The target is YedF, a putative sulfur carrier protein from Salmonella typhi: MKNIVPDYRLDMVGEPCPYPAVATLEAMPQLKKGEILEVVSDCPQSINNIPLDARNHGYTVLDIQQDGPTIRYLIQK

The starting design is a minibinder of 89 residues: SQAAFEAAVRRAARELAPRVRAAFEASPEQNIRVFIVPVGDNKFAFFFRRLTPGDDPRLRVRAIATRREDGEPRYRRATLDRSLAELLQ

The two are predicted to dock like this:
């Protein structure tokens, strides 16, 4: 596994859908090119929404790791 | 130190508050707004969420990633639960 270090982290555990996905799309335009956002969510629908939204906006999904109910995303500007 | 980090989080949130108010005023139907705030070596990601458009938004900060120049990554975490009204006072 690569040791990828995010520039920013959004801990959205406990926040209901759709807020983790909405927050991701709000944050990504504010990042500099090449910067990495880590998003952590336990909202079940985020597994579909966050990667789809990121790809549709031209961002790169570097990693998705599920640990029980929690999913961690690394998304690059 | 963690205490200094938490103080930096509180200061950054207070300084950000007028911009947060303006953002919610500009988007009255949105219940969440996110702010990326680099301050020195700290890289803050803040989100403010409210239940309905009539509610006072609350700041939710649970984790902040800090990159170290020595090549070893370091995370610091802080939780700050303040309303926007509290931050503007």
């Amino acid at each position: 596994m690569k040791n990828i270090v995010p520039d920013y982290r959004l801990d959205m555990v406990g926040e209901p859908c759709p807020y983790p996905a909405v927050a991701t799309l709000e944050a990504m335009p504010q990042l500099k090119k090449g910067e990495i956002l880590e998003v952590v969510s336990d909202c079940p629908q985020s597994i579909n929404n966050i990667p789809l939204d990121a790809r549709n906006h031209g961002y790169t999904v570097l990693d998705i790791q599920q640990d029980g109910p929690t999913i961690r995303y690394l998304i690059q500007k | 130190s963690q205490a200094a980090f938490e103080a930096a989080v509180r200061r950054a949130a207070r300084e950000l508050a007028p911009r947060v108010r303006a953002a919610f005023e500009a988007s009255p139907e949105q219940n969440i707004r996110v702010f990326i705030v680099p301050v020195g070596d700290n890289k803050f990601a803040f989100f403010f969420r409210r239940l309905t458009p009539g509610d006072d938004p609350r700041l939710r900060v649970r984790a902040i990633a800090t990159r170290r120049e020595d090549g070893e990554p370091r995370y610091r975490r802080a939780t700050l639960d303040r309303s926007l009204a509290e931050l503007l006072q």

The site has a helical side and a side made of strands and loops. On the helical side, binder Ile32, Val34 and Ile36 lie along target Tyr19, Val22, Ala23 and Ala27, while the binder's backbone hydrogen-bonds to target Gln30. On the other, binder Phe47 rests against target Met12 and Glu15, and binder Tyr75 against target Arg9. Salt bridges link binder Arg33 to target Glu26, binder Lys43 to target Asp7 and Glu35, and binder Arg49 and Arg62 to target Glu15. All structures and changes in binding described here are computed, not measured.

The first mutant is Q30G+I36L+R67L. Predicted verdict: a severely impaired binder. No reliable pose emerges, so new contacts cannot explain the loss. Of the binder residues replaced, only Ile36 is closely engaged, lying against target Tyr8, Ala27, Gln30 and Leu31, but no single mutation can be blamed. The starting design stays.

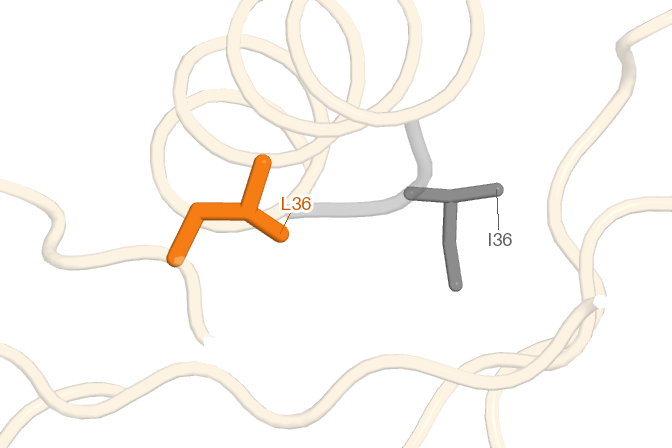
I36L, with the old binder overlaid on the new pose, the old side chain gray and the new orange; target residues, blue in close-ups, are too distant to appear here. Only one of the repeated predictions is pictured each time, with dashes for its possible hydrogen bonds; only those that persist from model to model count as bonds in the text.

Under F35Y+R62L+A63R, the interface is expected to become far weaker. Again the binder cannot be placed with confidence. Leucine cannot form the salt bridge that binder Arg62 makes with target Glu15, a plausible cost, although the other mutations could also disturb their strands. None is kept.

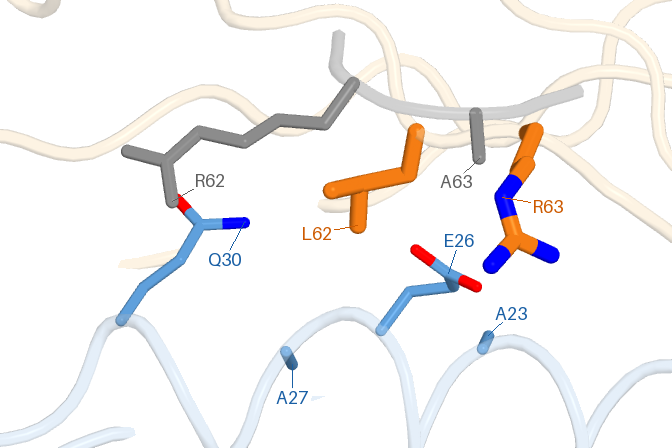
R62L and A63R, with the old binder overlaid on the new pose, near target Ala23, Glu26, Ala27 and Gln30.

F44M+P73W against the best design so far, in predicted binding: a tie. Binder Pro73 has no steady partner, whereas tryptophan reaches target Val5 and Pro6. Binder position 44 only grazes target Tyr8 with either side chain. Meanwhile binder Lys43 loses its salt bridge to target Asp7 and lies near the like-charged target Lys32, which may offset the added packing. The starting design is retained.

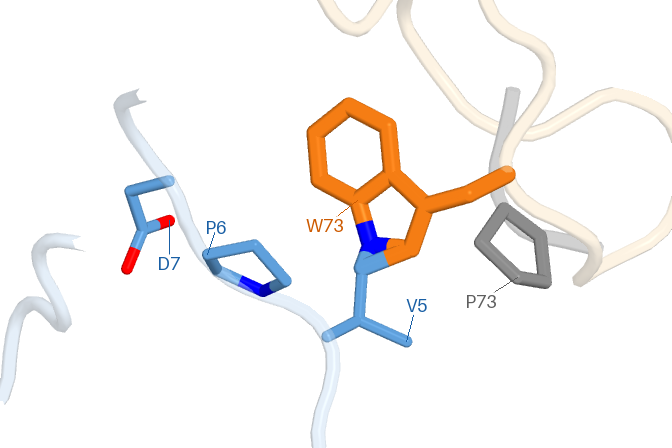
P73W with target Val5, Pro6 and Asp7.

In silico, the affinity of R33H+I36L+F47S improves over the best design so far. Binder His33 holds target Glu26 by a hydrogen bond in place of arginine's salt bridge, and Leu36 keeps the partners of isoleucine. Ser47 gives up the aromatic packing on target Met12 and Glu15. Binder Ile32 now reaches that methionine, and binder Gln30 engages target Val22 and Glu26. Smaller side chains may let this edge of the binder settle against the helix, but the credit cannot be divided. All three mutations are carried forward.

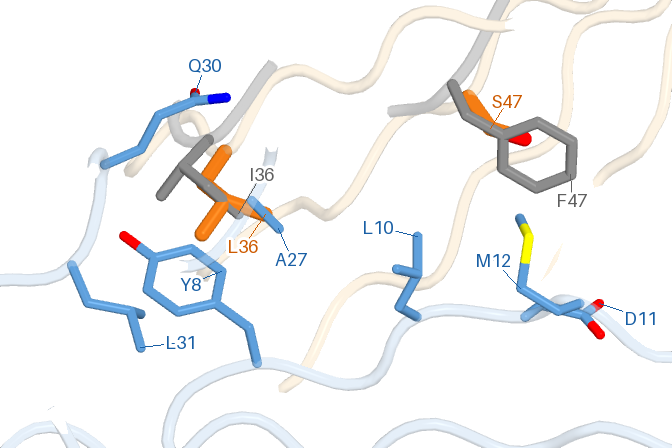
I36L and F47S with target Tyr8, Leu10, Asp11, Met12, Ala27, Gln30 and Leu31.

V37Y+R49Q+E72T: a much worse binder, by prediction. The mutant has no trustworthy pose and is dropped. Before mutation, binder Val37 and Glu72 contribute little contact, while Arg49 lies against target Tyr19 and pairs with target Glu15. Glutamine is shorter and uncharged, so loss of that pairing is a reasonable but unproven explanation.

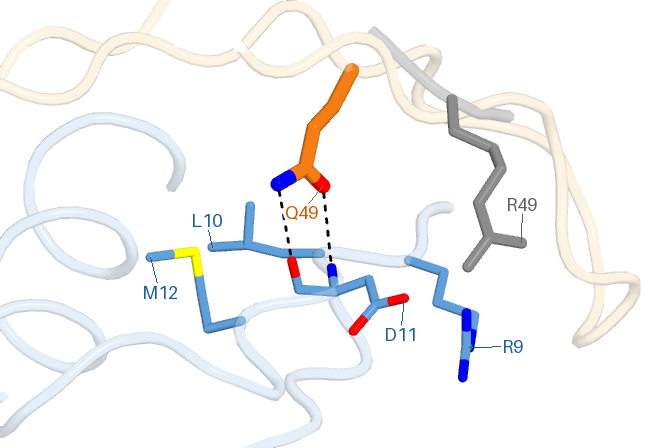
R49Q, with the old binder overlaid on the new pose, near target Arg9, Leu10, Asp11 and Met12.

S27R+V37L, when placed in the best design so far, leaves predicted binding about where it was. Binder position 27, in a loop, finds no lasting partner before or after, and position 37 still only brushes target Tyr8. Such peripheral positions would be expected to matter little. The pair is not adopted.

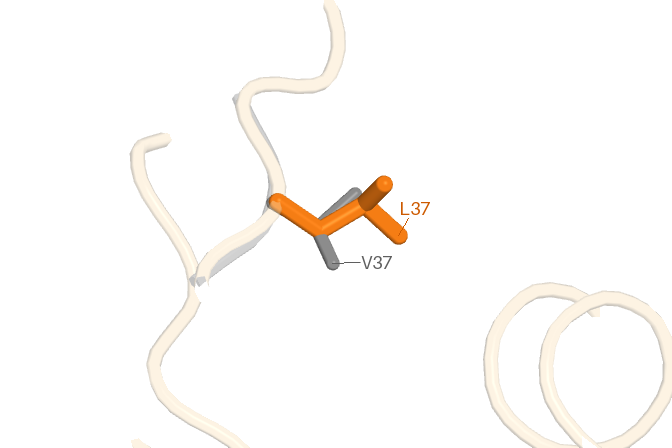
V37L, with no target residue near enough to draw.

Next is N31G+I64T. Predicted verdict: a slightly improved binder. Glycine gives up most of binder Asn31's contact with target Tyr19. Binder Thr64 keeps isoleucine's packing on target Arg9 but withdraws from target Asp11, which gains contact with binder Arg77 and a hydrogen bond from binder Arg62 to its backbone. Arginines may suit this acidic residue better than a hydrocarbon neighbour does, though the glycine could also contribute. Both mutations are kept.

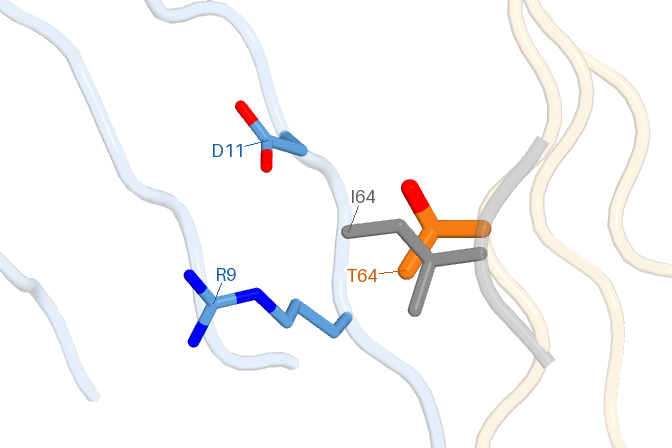
I64T with target Arg9 and Asp11.

Under L36I+R49L, the modelled interface becomes weaker. Binder position 36 keeps the same partners. Binder Leu49 still touches target Tyr19, but lacks arginine's packing on target Glu15 and Pro16 and its salt bridge to Glu15. Binder Arg60 picks up that glutamate, while binder Lys43 loses target Glu35. As with R49Q, the result suggests that arginine's length and charge matter at 49, although neither mutant isolates it. Leu36 and Arg49 stay.

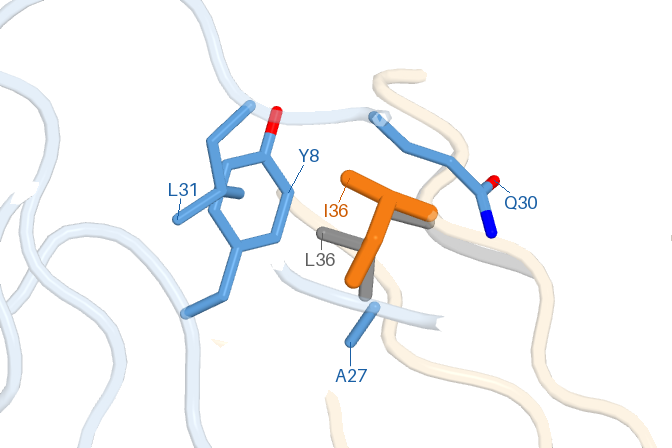
L36I with target Tyr8, Ala27, Gln30 and Leu31.

Q30R+R77S against the best design so far, in computed binding: a draw. Binder Arg30 forms a salt bridge with target Glu26, replacing glutamine's hydrogen bond there and its packing on target Val22. Binder Ser77 forfeits arginine's salt bridge with target Asp11. The changes may cancel, or each may be small. Neither is carried forward.

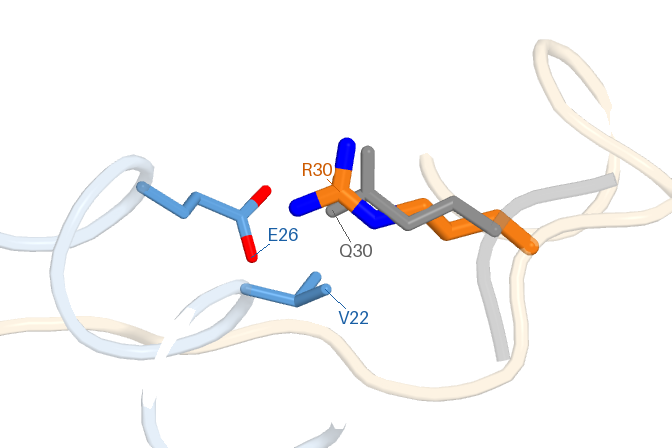
Q30R with target Val22 and Glu26.

The computed affinity of H33R+N42D+A45L declines relative to the best design so far. Binder Arg33 regains the salt bridge with target Glu26 but lacks histidine's packing, and binder Val34 loses its backbone hydrogen bond to the same residue. Binder Leu45 touches target Tyr8 in addition to Leu10, which alanine already reaches, while binder position 42 stays out of contact. The added bulk may shift the sheet out of its close fit. The mutant is set aside.

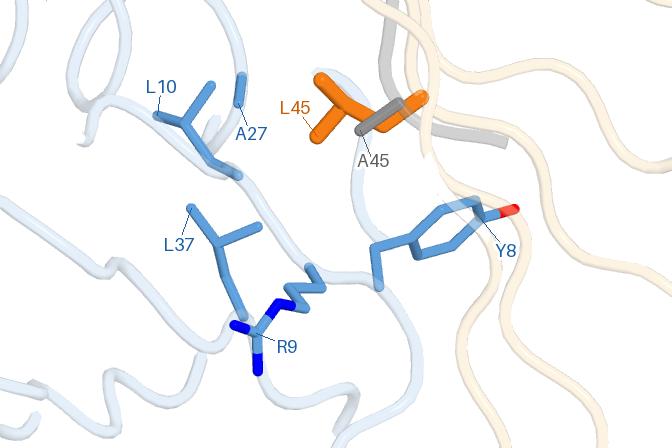
A45L with target Tyr8, Arg9, Leu10, Ala27 and Leu37.

V37Y+R68Y+R77H: no appreciable change in predicted binding. Binder Tyr68 keeps arginine's contact with target Val5 and adds a hydrogen bond to the backbone of target Pro6. Binder His77 touches target Asp11 without the former salt bridge, and binder Lys43 and Thr66 lose polar contacts. Binder Tyr37 merely skims target Tyr8, and its tolerance here suggests that it was not the main fault in V37Y+R49Q+E72T. Nothing is adopted.

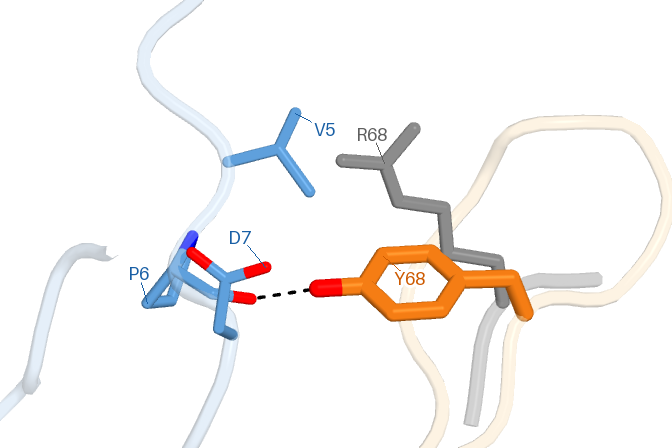
R68Y with target Val5, Pro6 and Asp7.

A12L+S27R+V37L, when placed in the best design so far, shifts predicted binding favorably. The contacts do not explain this: binder Arg27 and Leu37 only graze target Glu26 and Tyr8, respectively, and binder position 12 has no steady target contact. Because S27R+V37L was neutral earlier, Leu12 may help indirectly from its helix, perhaps by steadying the fold, but the background has also changed since then. All three mutations are kept.

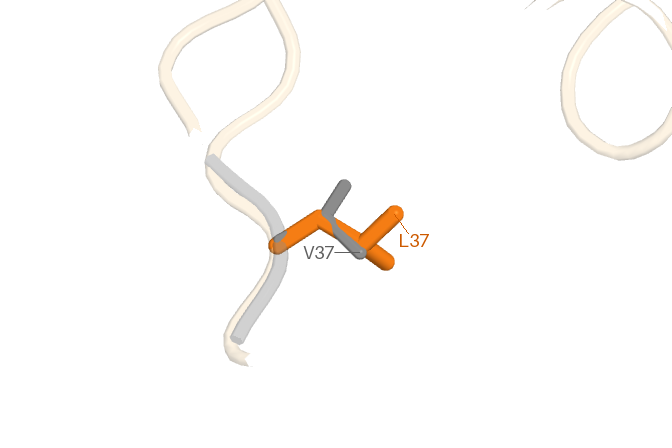
V37L, with no target residue within drawing distance.

The next mutant is G31A+R58L. Predicted verdict: an equivalent binder. The methyl group of binder Ala31 restores packing on target Tyr19, and binder position 58 remains off the interface. Elsewhere binder Arg62 gains packing while Arg68 and Arg77 lose some. Contact from position 31 seems to count for little, and the design stays as it is.

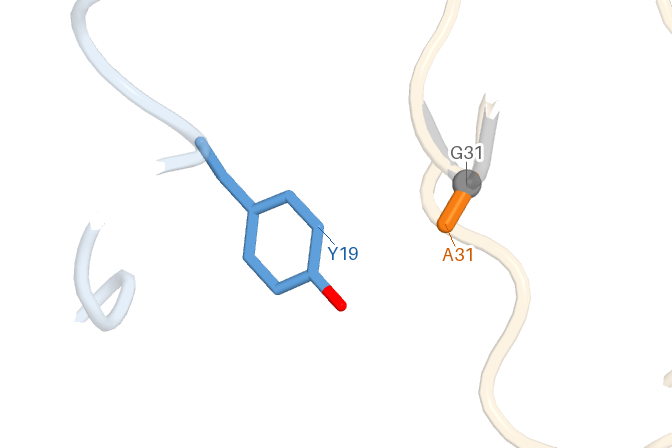
G31A with target Tyr19.

Under H33K+L36Y+P73F, the interface is predicted to become much weaker. Binder Lys33 scarcely reaches target Glu26, which loses its hydrogen bonds with binder positions 30, 33 and 34. Binder Tyr36 extends to target Leu37 and hydrogen-bonds to the backbone of target Ala27, and binder Phe73 adds contact with target Pro6. These gains apparently fail to repay the disruption around Glu26, which could stem from the lysine or from the bulky tyrosine displacing its strand. The mutations are discarded.

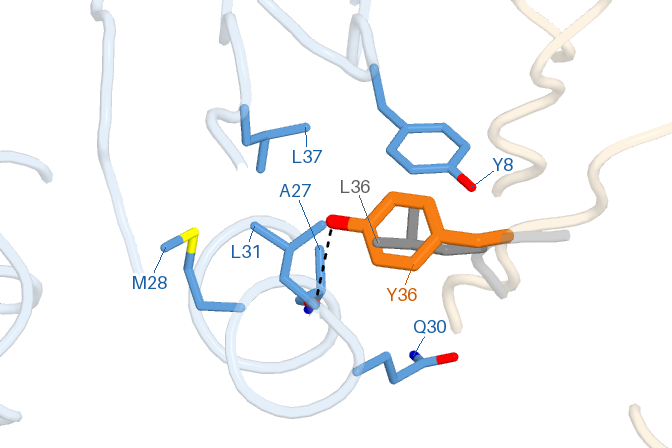
L36Y with target Tyr8, Ala27, Met28, Gln30, Leu31 and Leu37.

The best design overall carries A12L+S27R+N31G+R33H+I36L+V37L+F47S+I64T, has a confidently modelled interface and is predicted to bind far better than the start: SQAAFEAAVRRLARELAPRVRAAFEARPEQGIHVFLLPVGDNKFAFSFRRLTPGDDPRLRVRATATRREDGEPRYRRATLDRSLAELLQ

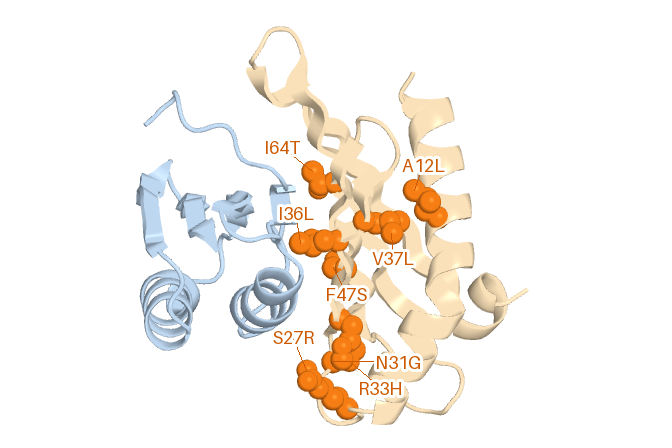
The final complex, with the target pale blue, the binder pale orange and the side chains that differ from the start as orange spheres.

Against YedF, the predictions favor a binder strand with medium-sized aliphatic side chains: Ile32 on target Tyr19 and Val22, Val34 on target Leu10, Ala23 and Ala27, and Leu36 among target Tyr8, Ala27 and Leu31. Backbone hydrogen bonds secure this strand, and binder Gln30 and His33 supply side-chain hydrogen bonds to target Glu26. Long basic side chains serve the other acidic patches: binder Lys43 for target Asp7 and Glu35, and binder Arg49, Arg62 and Arg77 for target Glu15 and Asp11. Binder Tyr75 covers target Arg9 and hydrogen-bonds to target Glu38. The favored design also has small residues at binder positions 45, 47 and 64.

The predictions argue against removing the charge at binder positions 49 or 62, replacing His33 with a long cation, and adding bulk at 36 or 45, although each warning rests on mutations made in combination. Aromatic residues reaching toward target Val5 and Pro6 bring no evident net gain, so preserving the polar contacts appears more valuable than enlarging the interface.